# Side-chain replacements in an antibody Fv directed at an archaeal plasmid stabilization protein

A surface that places carboxylates beside hydrophobic side chains poses a twofold problem: a binder has to cover the nonpolar area while compensating the charged groups for the water it displaces. The largely helical site considered here, on an archaeal plasmid stabilization protein, is such a surface. All structures and binding outcomes below are computed, and none comes from measurement.

Target sequence: MVQIEWSEEAEEDLDDILFYLSKSSSQYANSFFDRVHEALEYIKQFPQIGRKVPESKNPSDRELIIQKYRLIYRFIEEDDKILIMMIIHGSRLLKL

Starting Fv: VH: QITLKESGPTLVKPTQTLTLTCTVSGFFIEVQKFHWIRQPPGKALEWLGVIDSEGDATYNAAFMSRLTITKDNSKNQVVLTMNNMDPVDTATYYCARTRIFSPYIFYWGQGTLVTVSS VL: DIQMTQSPSSLSASVGDRVTITCKASQDISKKLAWYQQKPGKAPKLLIYDAKKLRTGVPDRFSGSGYGTDFTFTISSLQPEDIATYFCQQAYTTSLTFGQGTKLEIK

Computed backbone of the complex, before any changes:
Amino acid sequence: MVQIEWSEEAEEDLDDILFYLSKSSSQYANSFFDRVHEALEYIKQFPQIGRKVPESKNPSDRELIIQKYRLIYRFIEEDDKILIMMIIHGSRLLKL
Amino acid sequence: QITLKESGPTLVKPTQTLTLTCTVSGFFIEVQKFHWIRQPPGKALEWLGVIDSEGDATYNAAFMSRLTITKDNSKNQVVLTMNNMDPVDTATYYCARTRIFSPYIFYWGQGTLVTVSS
Amino acid sequence: DIQMTQSPSSLSASVGDRVTITCKASQDISKKLAWYQQKPGKAPKLLIYDAKKLRTGVPDRFSGSGYGTDFTFTISSLQPEDIATYFCQQAYTTSLTFGQGTKLEIK
């Protein structure tokens, strides 16, 4: 069974995004959180469901779009593990 | 950045009820879990309980008859109520938070010392 | 409840020494163990989680190992600022439990 692990950066990103969204609407922040949960379930079933990350040279790096954000993850096949690496706004340049 | 700050009385008489408030900033409190942990002077940390994102609390069995933990999302507050205080309950009380997908405590409040004496 | 037993209770070592602290769980907790540093008058700080993962910003002279019931925390070369009490904590169950602590002093 594929295991999901979160990097410290990704957890901080999630906290920051939820806090930011909650300033305008707690409902919007909750909706974003629900979408993240859904995305994690899809990634567990289909580790390669996300598109390849254009900025990354690692072919195991993939992304899903959640509202205006990019959830960047890496499938580590030898460990049957998915690492959630970061969540960034779609308008920002990714540096890996 | 992210802060957790405990506030409440620093001196309580035996048999009285302690109420401590943890004020949270920098987090969307609704999806978070919060712990209360205490440390008697010179002694080990004691876990008191946790309140989850649904507002459901789980308590340490040794204290559960005396504890209530609640969360008020609109005020960004987590509240500990502990009844029937005794001098052995003298301790520094911490509110603390895990990350959303981690069971480890990445964020601790500064702590507040509560002394129970007559 | 899962009981966590640390040894030693206190330890005195010289700057540059390798320091080892152990933690034993009363049942199998897989890798679900954390190590905290607590300096006098301060809240604990998380150093290591999932038995061996260093928290971002923690110096790499700190390390952890173990699985199941027996866990080890190591400082490869003790520094003066490492004077503290160190605690293990299991996170296998919702009811968190902590080791009694190891007080580390510099000779």
């Amino acid at each position: 069974m594929v295991q999901i692990e979160w990097s410290e950066e990704a957890e901080e990103d999630l906290d920051d995004i939820l806090f930011y969204l909650s300033k305008s609407s707690s409902q919007y922040a909750n909706s974003f959180f629900d979408r993240v949960h859904e995305a994690l379930e899809y990634i567990k079933q289909f580790p390669q469901i996300g598109r390849k990350v254009p900025e990354s040279k690692n072919p195991s790096d993939r992304e899903l779009i959640i509202q205006k954000y990019r959830l960047i993850y890496r499938f580590i096949e030898e460990d049957d593990k998915i690492l959630i690496m970061m969540i960034i706004h779609g308008s920002r340049l990714l540096k890996l | 950045q992210i802060t957790l700050k405990e506030s409440g009385p620093t001196l309580v008489k035996p048999t009285q009820t302690l109420t401590l408030t943890c004020t949270v900033s920098g987090f969307f409190i609704e999806v978070q879990k919060f712990h209360w942990i205490r440390q008697p002077p010179g002694k080990a940390l004691e876990w008191l309980g946790v309140i989850d994102s649904e507002g459901d609390a789980t308590y340490n069995a040794a204290f559960m008859s005396r504890l209530t933990i609640t969360k008020d999302n609109s005020k960004n507050q987590v509240v500990l109520t502990m009844n029937n205080m005794d001098p052995v309950d003298t301790a520094t009380y911490y509110c603390a938070r895990t990350r959303i997908f981690s069971p480890y405590i990445f964020y601790w409040g500064q702590g507040t010392l509560v002394t129970v004496s007559s | 409840d899962i009981q966590m037993t640390q040894s030693p209770s206190s330890l005195s070592a010289s700057v540059g020494d390798r320091v080892t602290i152990t933690c034993k769980a009363s049942q199998d907790i897989s890798k679900k163990l954390a190590w905290y540093q607590q300096k006098p008058g301060k809240a604990p700080k998380l150093l290591i989680y999932d038995a061996k993962k260093l928290r971002t910003g923690v110096p790499d002279r700190f390390s952890g190992s173990g699985y199941g019931t027996d866990f080890t925390f190591t400082i490869s070369s003790l520094q003066p600022e490492d004077i503290a009490t160190y605690f293990c904590q299991q996170a296998y169950t919702t009811s968190l439990t902590f080791g009694q602590g190891t007080k580390l002093e510099i000779k």

Numbering is sequential along each chain, and antibody residues are marked heavy or light. In the starting model, heavy CDR-H1 and CDR-H3 make most of the contacts, while the light chain meets target Glu5 and Glu8. Each candidate is built on the best design so far, the current lead, and compared with it.

## Heavy F101K

Heavy Phe101, in CDR-H3, rests against target Trp6, Glu11, Leu14, His37 and Leu40, and makes a backbone hydrogen bond to Glu11. Against the target, the F101K variant is predicted to perform far worse than the current lead. No reliable binding arrangement emerges. Lysine probably suits this largely nonpolar pocket poorly because it exchanges a broad ring for a charge that is costly to bury.

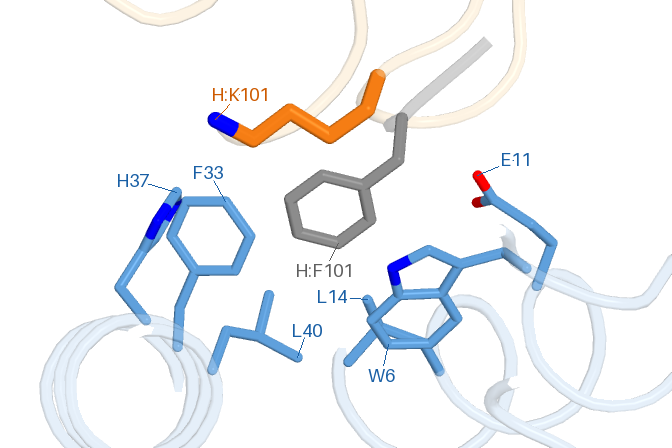
Heavy F101K is overlaid on the earlier pose near target Trp6, Leu14 and Leu40, with the old side chain gray, the new one orange and target residues blue. Only one of the repeated predictions is pictured each time, with dashes for its possible hydrogen bonds; the text counts only contacts that most of the models share.

## Heavy F28T/F101R

Heavy Phe28, in CDR-H1, covers target Leu18, Ser22, Ser26, Ala29 and Asn30, while heavy Phe101 fills the pocket beside target Trp6. Binding is modelled for the F28T/F101R variant, and the result is a large loss relative to the current lead. The Fv cannot be placed with confidence. Removing two aromatic contacts is a plausible cause, but the effects of the replacements cannot be separated.

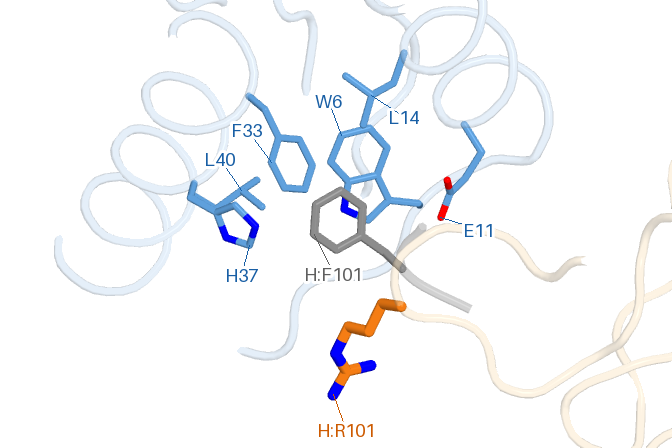
Heavy F101R is overlaid on the earlier pose among target Trp6, Leu14, His37 and Leu40.

## Light R55K

Light Arg55, in CDR-L2, only grazes target Glu8. Once R55K is made, the predicted interaction is preserved at about the level of the current lead. Lysine keeps both the positive charge and the marginal contact, which likely explains the parity. The replacement is not carried forward.

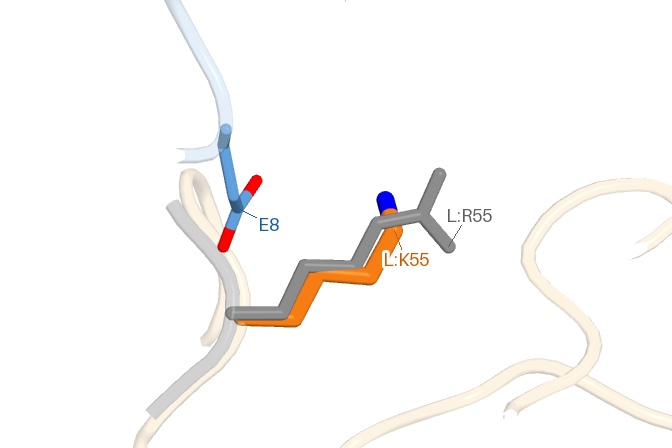
Light R55K is shown beside target Glu8.

## Heavy F28L

The ring of heavy Phe28 lies across target Leu18, Ala29 and their polar neighbors. With F28L, predicted binding weakens sharply. The model yields no dependable complex. Since leucine is also nonpolar, hydrophobicity alone appears insufficient, and the reach or flat face of a ring may be needed.

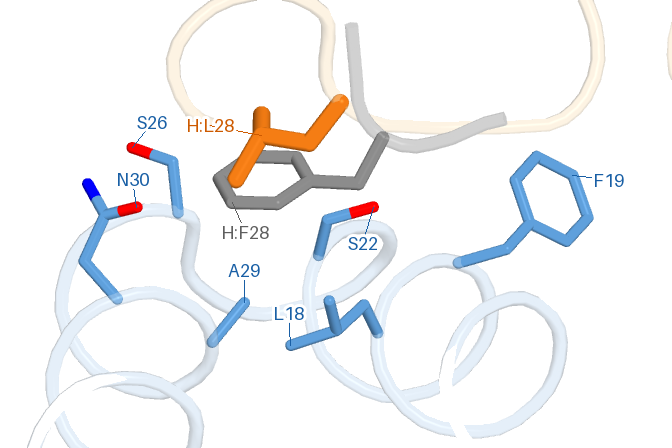
Heavy F28L is shown with target Leu18, Phe19, Ser22, Ser26, Ala29 and Asn30.

## Heavy F28H

Heavy Phe28 again starts in contact with target Leu18, Ser22, Ser26, Ala29 and Asn30. F28H is computed to be unfavorable for binding. Histidine retains most of the packing and hydrogen-bonds to target Asn30. Heavy Glu30 also gains a hydrogen bond to target Ser26, and a like-charge approach between light Asp50 and target Glu5 disappears.

These seemingly helpful changes do not explain the loss, though a smaller, more polar ring may cover the patch less well. The starting design remains the current lead.

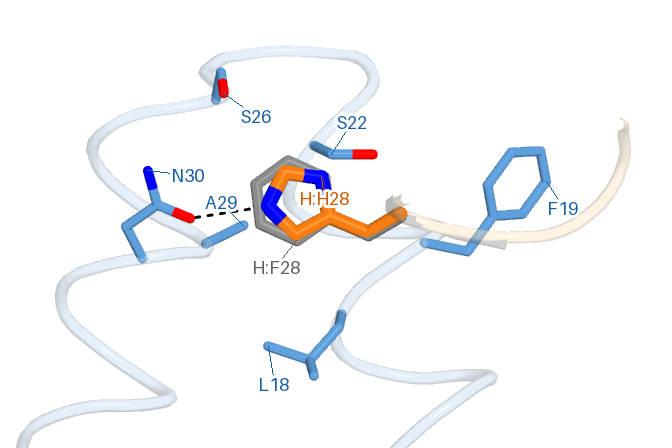
Heavy F28H is shown with target Leu18, Ser22, Ser26, Ala29 and Asn30.

## Heavy I100H

Heavy Ile100, in CDR-H3, sits against target Leu14 and Phe33 and has a backbone hydrogen bond to target Glu11. I100H is expected to improve binding. Histidine keeps these contacts and adds a hydrogen bond to target Asp15. The position borders both nonpolar and acidic surface, so a ring that can pack and donate a hydrogen bond plausibly serves both. This candidate becomes the current lead.

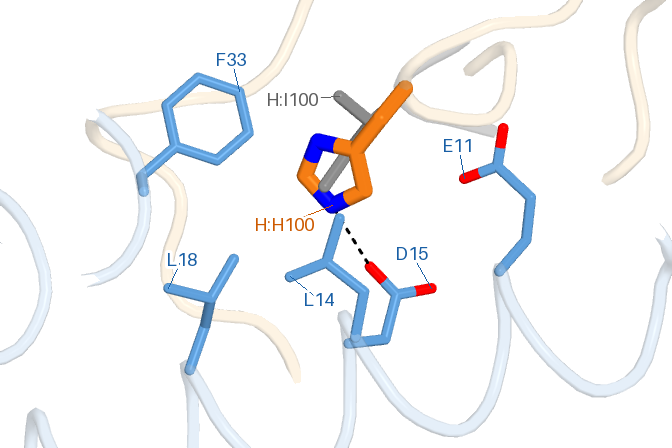
Heavy I100H is shown among target Glu11, Leu14, Asp15, Leu18 and Phe33.

## Heavy R99Y

Heavy Arg99, in CDR-H3, lies along target Glu8 and Glu11 and forms salt bridges with Glu8 and Glu12. Against the target, the R99Y variant is predicted to perform better than the current lead. Tyrosine contacts all three glutamates and hydrogen-bonds to Glu12. Broader packing may outweigh the lost salt bridges, which often contribute little when exposed to water. The current lead now carries heavy R99Y/I100H.

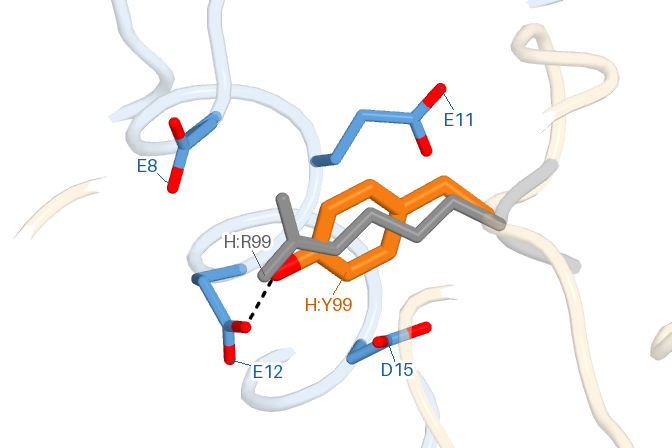
Heavy R99Y is shown with target Glu8, Glu11, Glu12 and Asp15.

## Heavy F101Y

In the current lead, heavy Phe101 contacts target Trp6, Glu11, His37 and Leu40. Binding is computed for the F101Y variant, and the result is a loss. Tyrosine keeps the backbone hydrogen bond to target Glu11 and most of the packing, but no longer rests against His37. The added hydroxyl may shift the ring in a closely fitting pocket. Phenylalanine is retained.

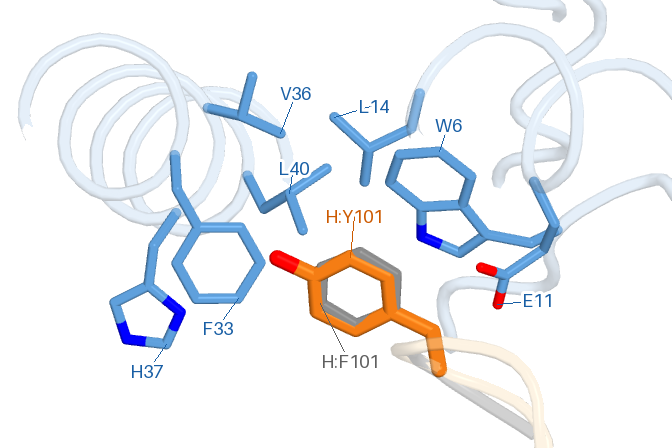
Heavy F101Y is shown with target Trp6, Glu11, His37 and Leu40.

## Light R55K on the heavy R99Y/I100H background

Light Arg55 still makes only glancing contact with target Glu8. Once R55K is made, the modelled interaction stays about as it is in the current lead. Lysine is just as peripheral, suggesting again that either cation serves here. Arginine stays.

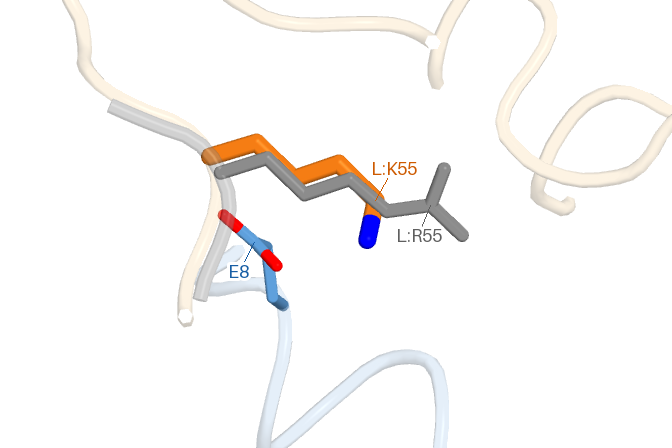
Light R55K is shown next to target Glu8.

## Heavy H100R

Heavy His100 touches target Leu14 and Phe33, hydrogen-bonds to Asp15 and keeps the backbone bond to Glu11. With H100R, predicted binding weakens greatly. No trustworthy placement is found. Although arginine could in principle pair with the nearby acids, it is probably too long and too strongly hydrated for a space that accepts isoleucine and histidine.

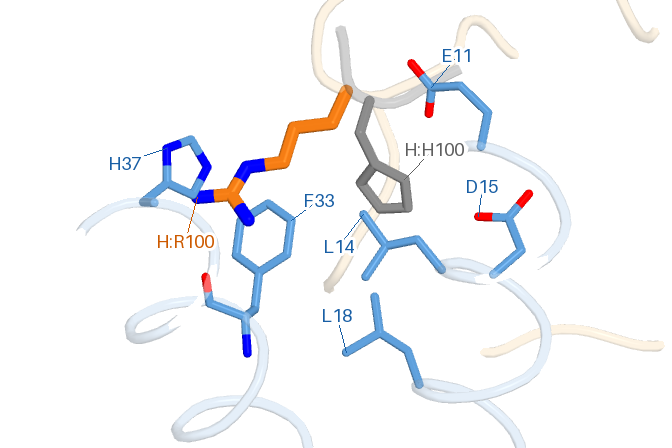
Heavy H100R is overlaid on the earlier pose near target Glu11, Leu14, Asp15 and Phe33.

## Heavy F27N

Heavy Phe27, in CDR-H1, leans against target Asp15. F27N is predicted to be strongly unfavorable for binding. The bound geometry becomes uncertain, and the modest original contact hardly accounts for so large an effect. The ring may also brace the loop that presents heavy Phe28, a role that a small polar amide would fill poorly.

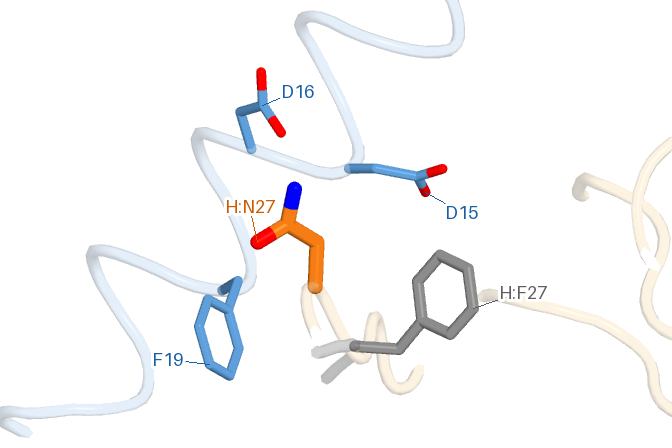
Heavy F27N is overlaid on the earlier pose beside target Asp15, Asp16 and Phe19.

## Heavy E30A

Heavy Glu30, in CDR-H1, forms a hydrogen bond with target Asn30. E30A is expected to leave binding about as it is. Alanine loses the bond and scarcely reaches the asparagine, which suggests that this polar contact is worth little more than hydration of the same groups. The current lead is unchanged.

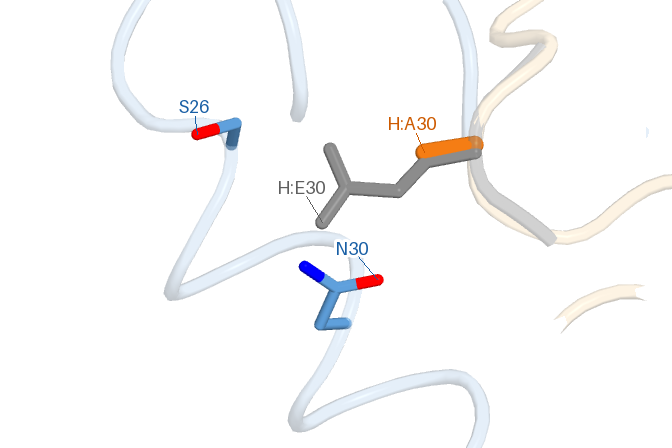
Heavy E30A is shown with target Ser26 and Asn30.

## Heavy Y107G

Heavy Tyr107, at the end of CDR-H3, just brushes target Glu12. Against the target, the Y107G variant is predicted to perform far worse than the current lead. No convincing complex is obtained, and direct contacts do not explain why. Exchanging a large ring for flexible glycine may loosen the base of the loop.

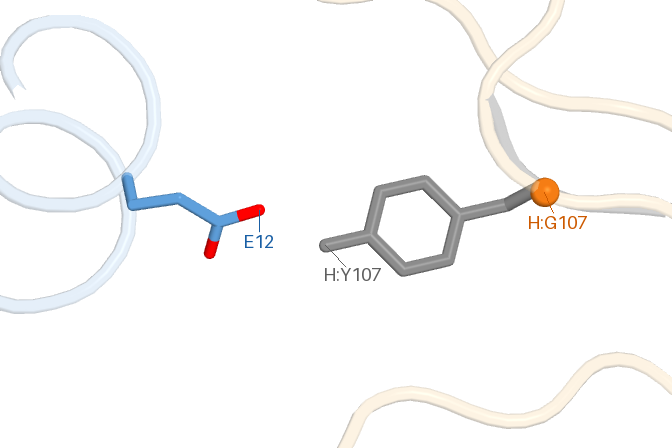
Heavy Y107G is overlaid on the earlier pose near target Glu12.

## Heavy S53G/F101M

Heavy Ser53, in CDR-H2, has no consistent target contact, whereas heavy Phe101 meets target Trp6, Glu11, His37 and Leu40. Binding is modelled for the S53G/F101M variant, and the result is a large loss relative to the current lead. The orientation of the Fv is unresolved. Methionine may fill the pocket less well than a rigid ring, or glycine may unsettle CDR-H2, but neither replacement is tested alone.

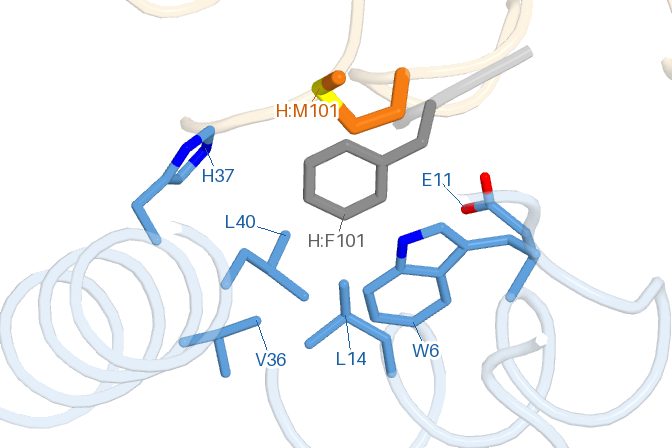
Heavy F101M is overlaid on the earlier pose among target Trp6, Val36, His37 and Leu40.

## Heavy I29M/Y99R

Heavy Ile29, in CDR-H1, makes no persistent target contact, while heavy Tyr99 lies against target Glu8, Glu11 and Glu12 and hydrogen-bonds to Glu12. Once I29M/Y99R is made, the predicted interaction is strengthened. Heavy Met29 also lacks a steady contact, and heavy Arg99 restores the salt bridges to target Glu8 and Glu12. Heavy His100 gains a hydrogen bond to target Glu11 and packing against Asp15 and Leu18. Meanwhile, heavy Gln32 loses its hydrogen bond to target Asp15, heavy Phe101 its packing against target Glu11, and heavy Phe106 its packing against target Glu8.

This candidate becomes the current lead. It differs from the earlier heavy I100H lead only by I29M, which indirectly points to a benefit from methionine, perhaps through repositioning of the loops. Whether arginine is better than tyrosine alongside it is untested.

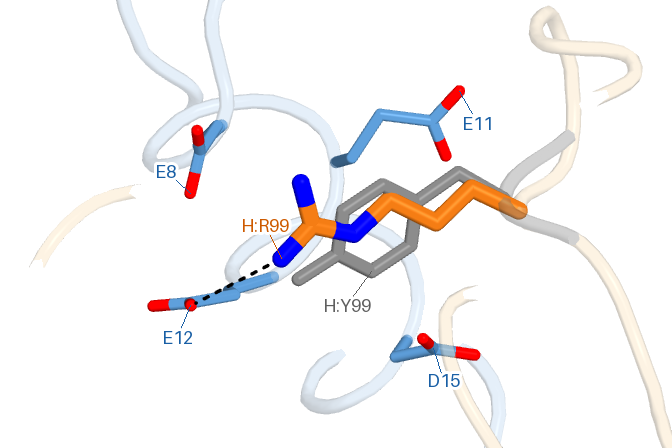
Heavy Y99R is shown with target Glu8, Glu11, Glu12 and Asp15.

## Heavy G26D/F101R

Heavy Gly26, in CDR-H1, lightly contacts target Phe19, and heavy Phe101 now nestles among target Trp6, Leu14, Phe33, His37 and Leu40. With G26D/F101R, predicted binding weakens severely. No well-defined complex results. A charge in the pocket is a likely contributor, as with heavy F101K, although aspartate could also strain CDR-H1. Neither replacement is kept.

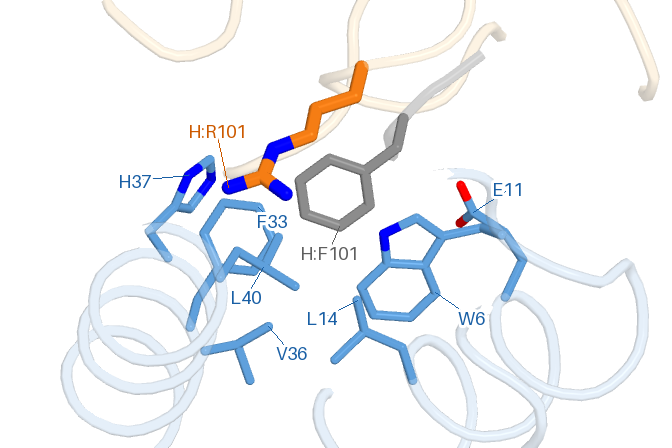
Heavy F101R is overlaid on the earlier pose among target Trp6, Leu14, Phe33, His37 and Leu40.

## Heavy I29M/I100H and the preferences of the site

The best design overall carries heavy I29M/I100H. It has a confidently modelled interface and is predicted to bind far better than the starting Fv.

Final Fv: VH: QITLKESGPTLVKPTQTLTLTCTVSGFFMEVQKFHWIRQPPGKALEWLGVIDSEGDATYNAAFMSRLTITKDNSKNQVVLTMNNMDPVDTATYYCARTRHFSPYIFYWGQGTLVTVSS VL: DIQMTQSPSSLSASVGDRVTITCKASQDISKKLAWYQQKPGKAPKLLIYDAKKLRTGVPDRFSGSGYGTDFTFTISSLQPEDIATYFCQQAYTTSLTFGQGTKLEIK

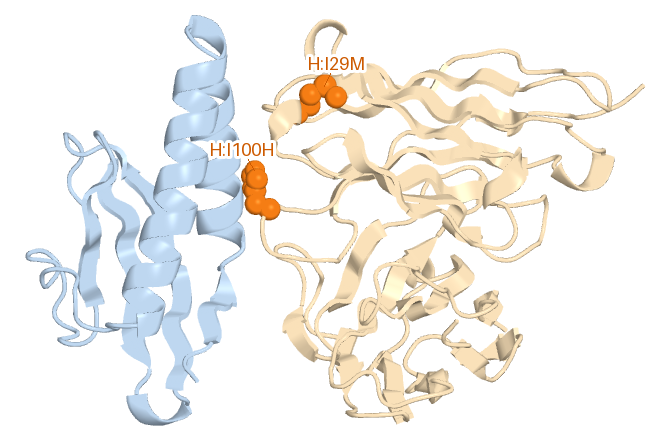
The whole final complex is shown with the target pale blue, the Fv pale orange and the side chains of heavy I29M/I100H as orange spheres.

The predictions favor two phenylalanine anchors: heavy Phe101 in the pocket lined by target Trp6, Leu14, His37 and Leu40, and heavy Phe28 over target Leu18 and Ala29. Between them, they favor histidine at heavy position 100, where it joins nonpolar packing to hydrogen bonds with target Glu11 and Asp15. The acidic stretch accepts arginine or tyrosine at heavy position 99. Heavy Arg97, light Lys53 and light Tyr49 with Thr56 engage target Asp15, Glu5 and Glu8 respectively, though their importance is untested.

The predictions also favor heavy Phe27, Met29 and Tyr107, probably as loop supports, while tolerating heavy E30A and light R55K. They disfavor charge or an added hydroxyl at heavy position 101, leucine or histidine at heavy position 28, and arginine at heavy position 100. Acidic as this site is, positive charge appears best placed against its carboxylates and kept out of its nonpolar pockets.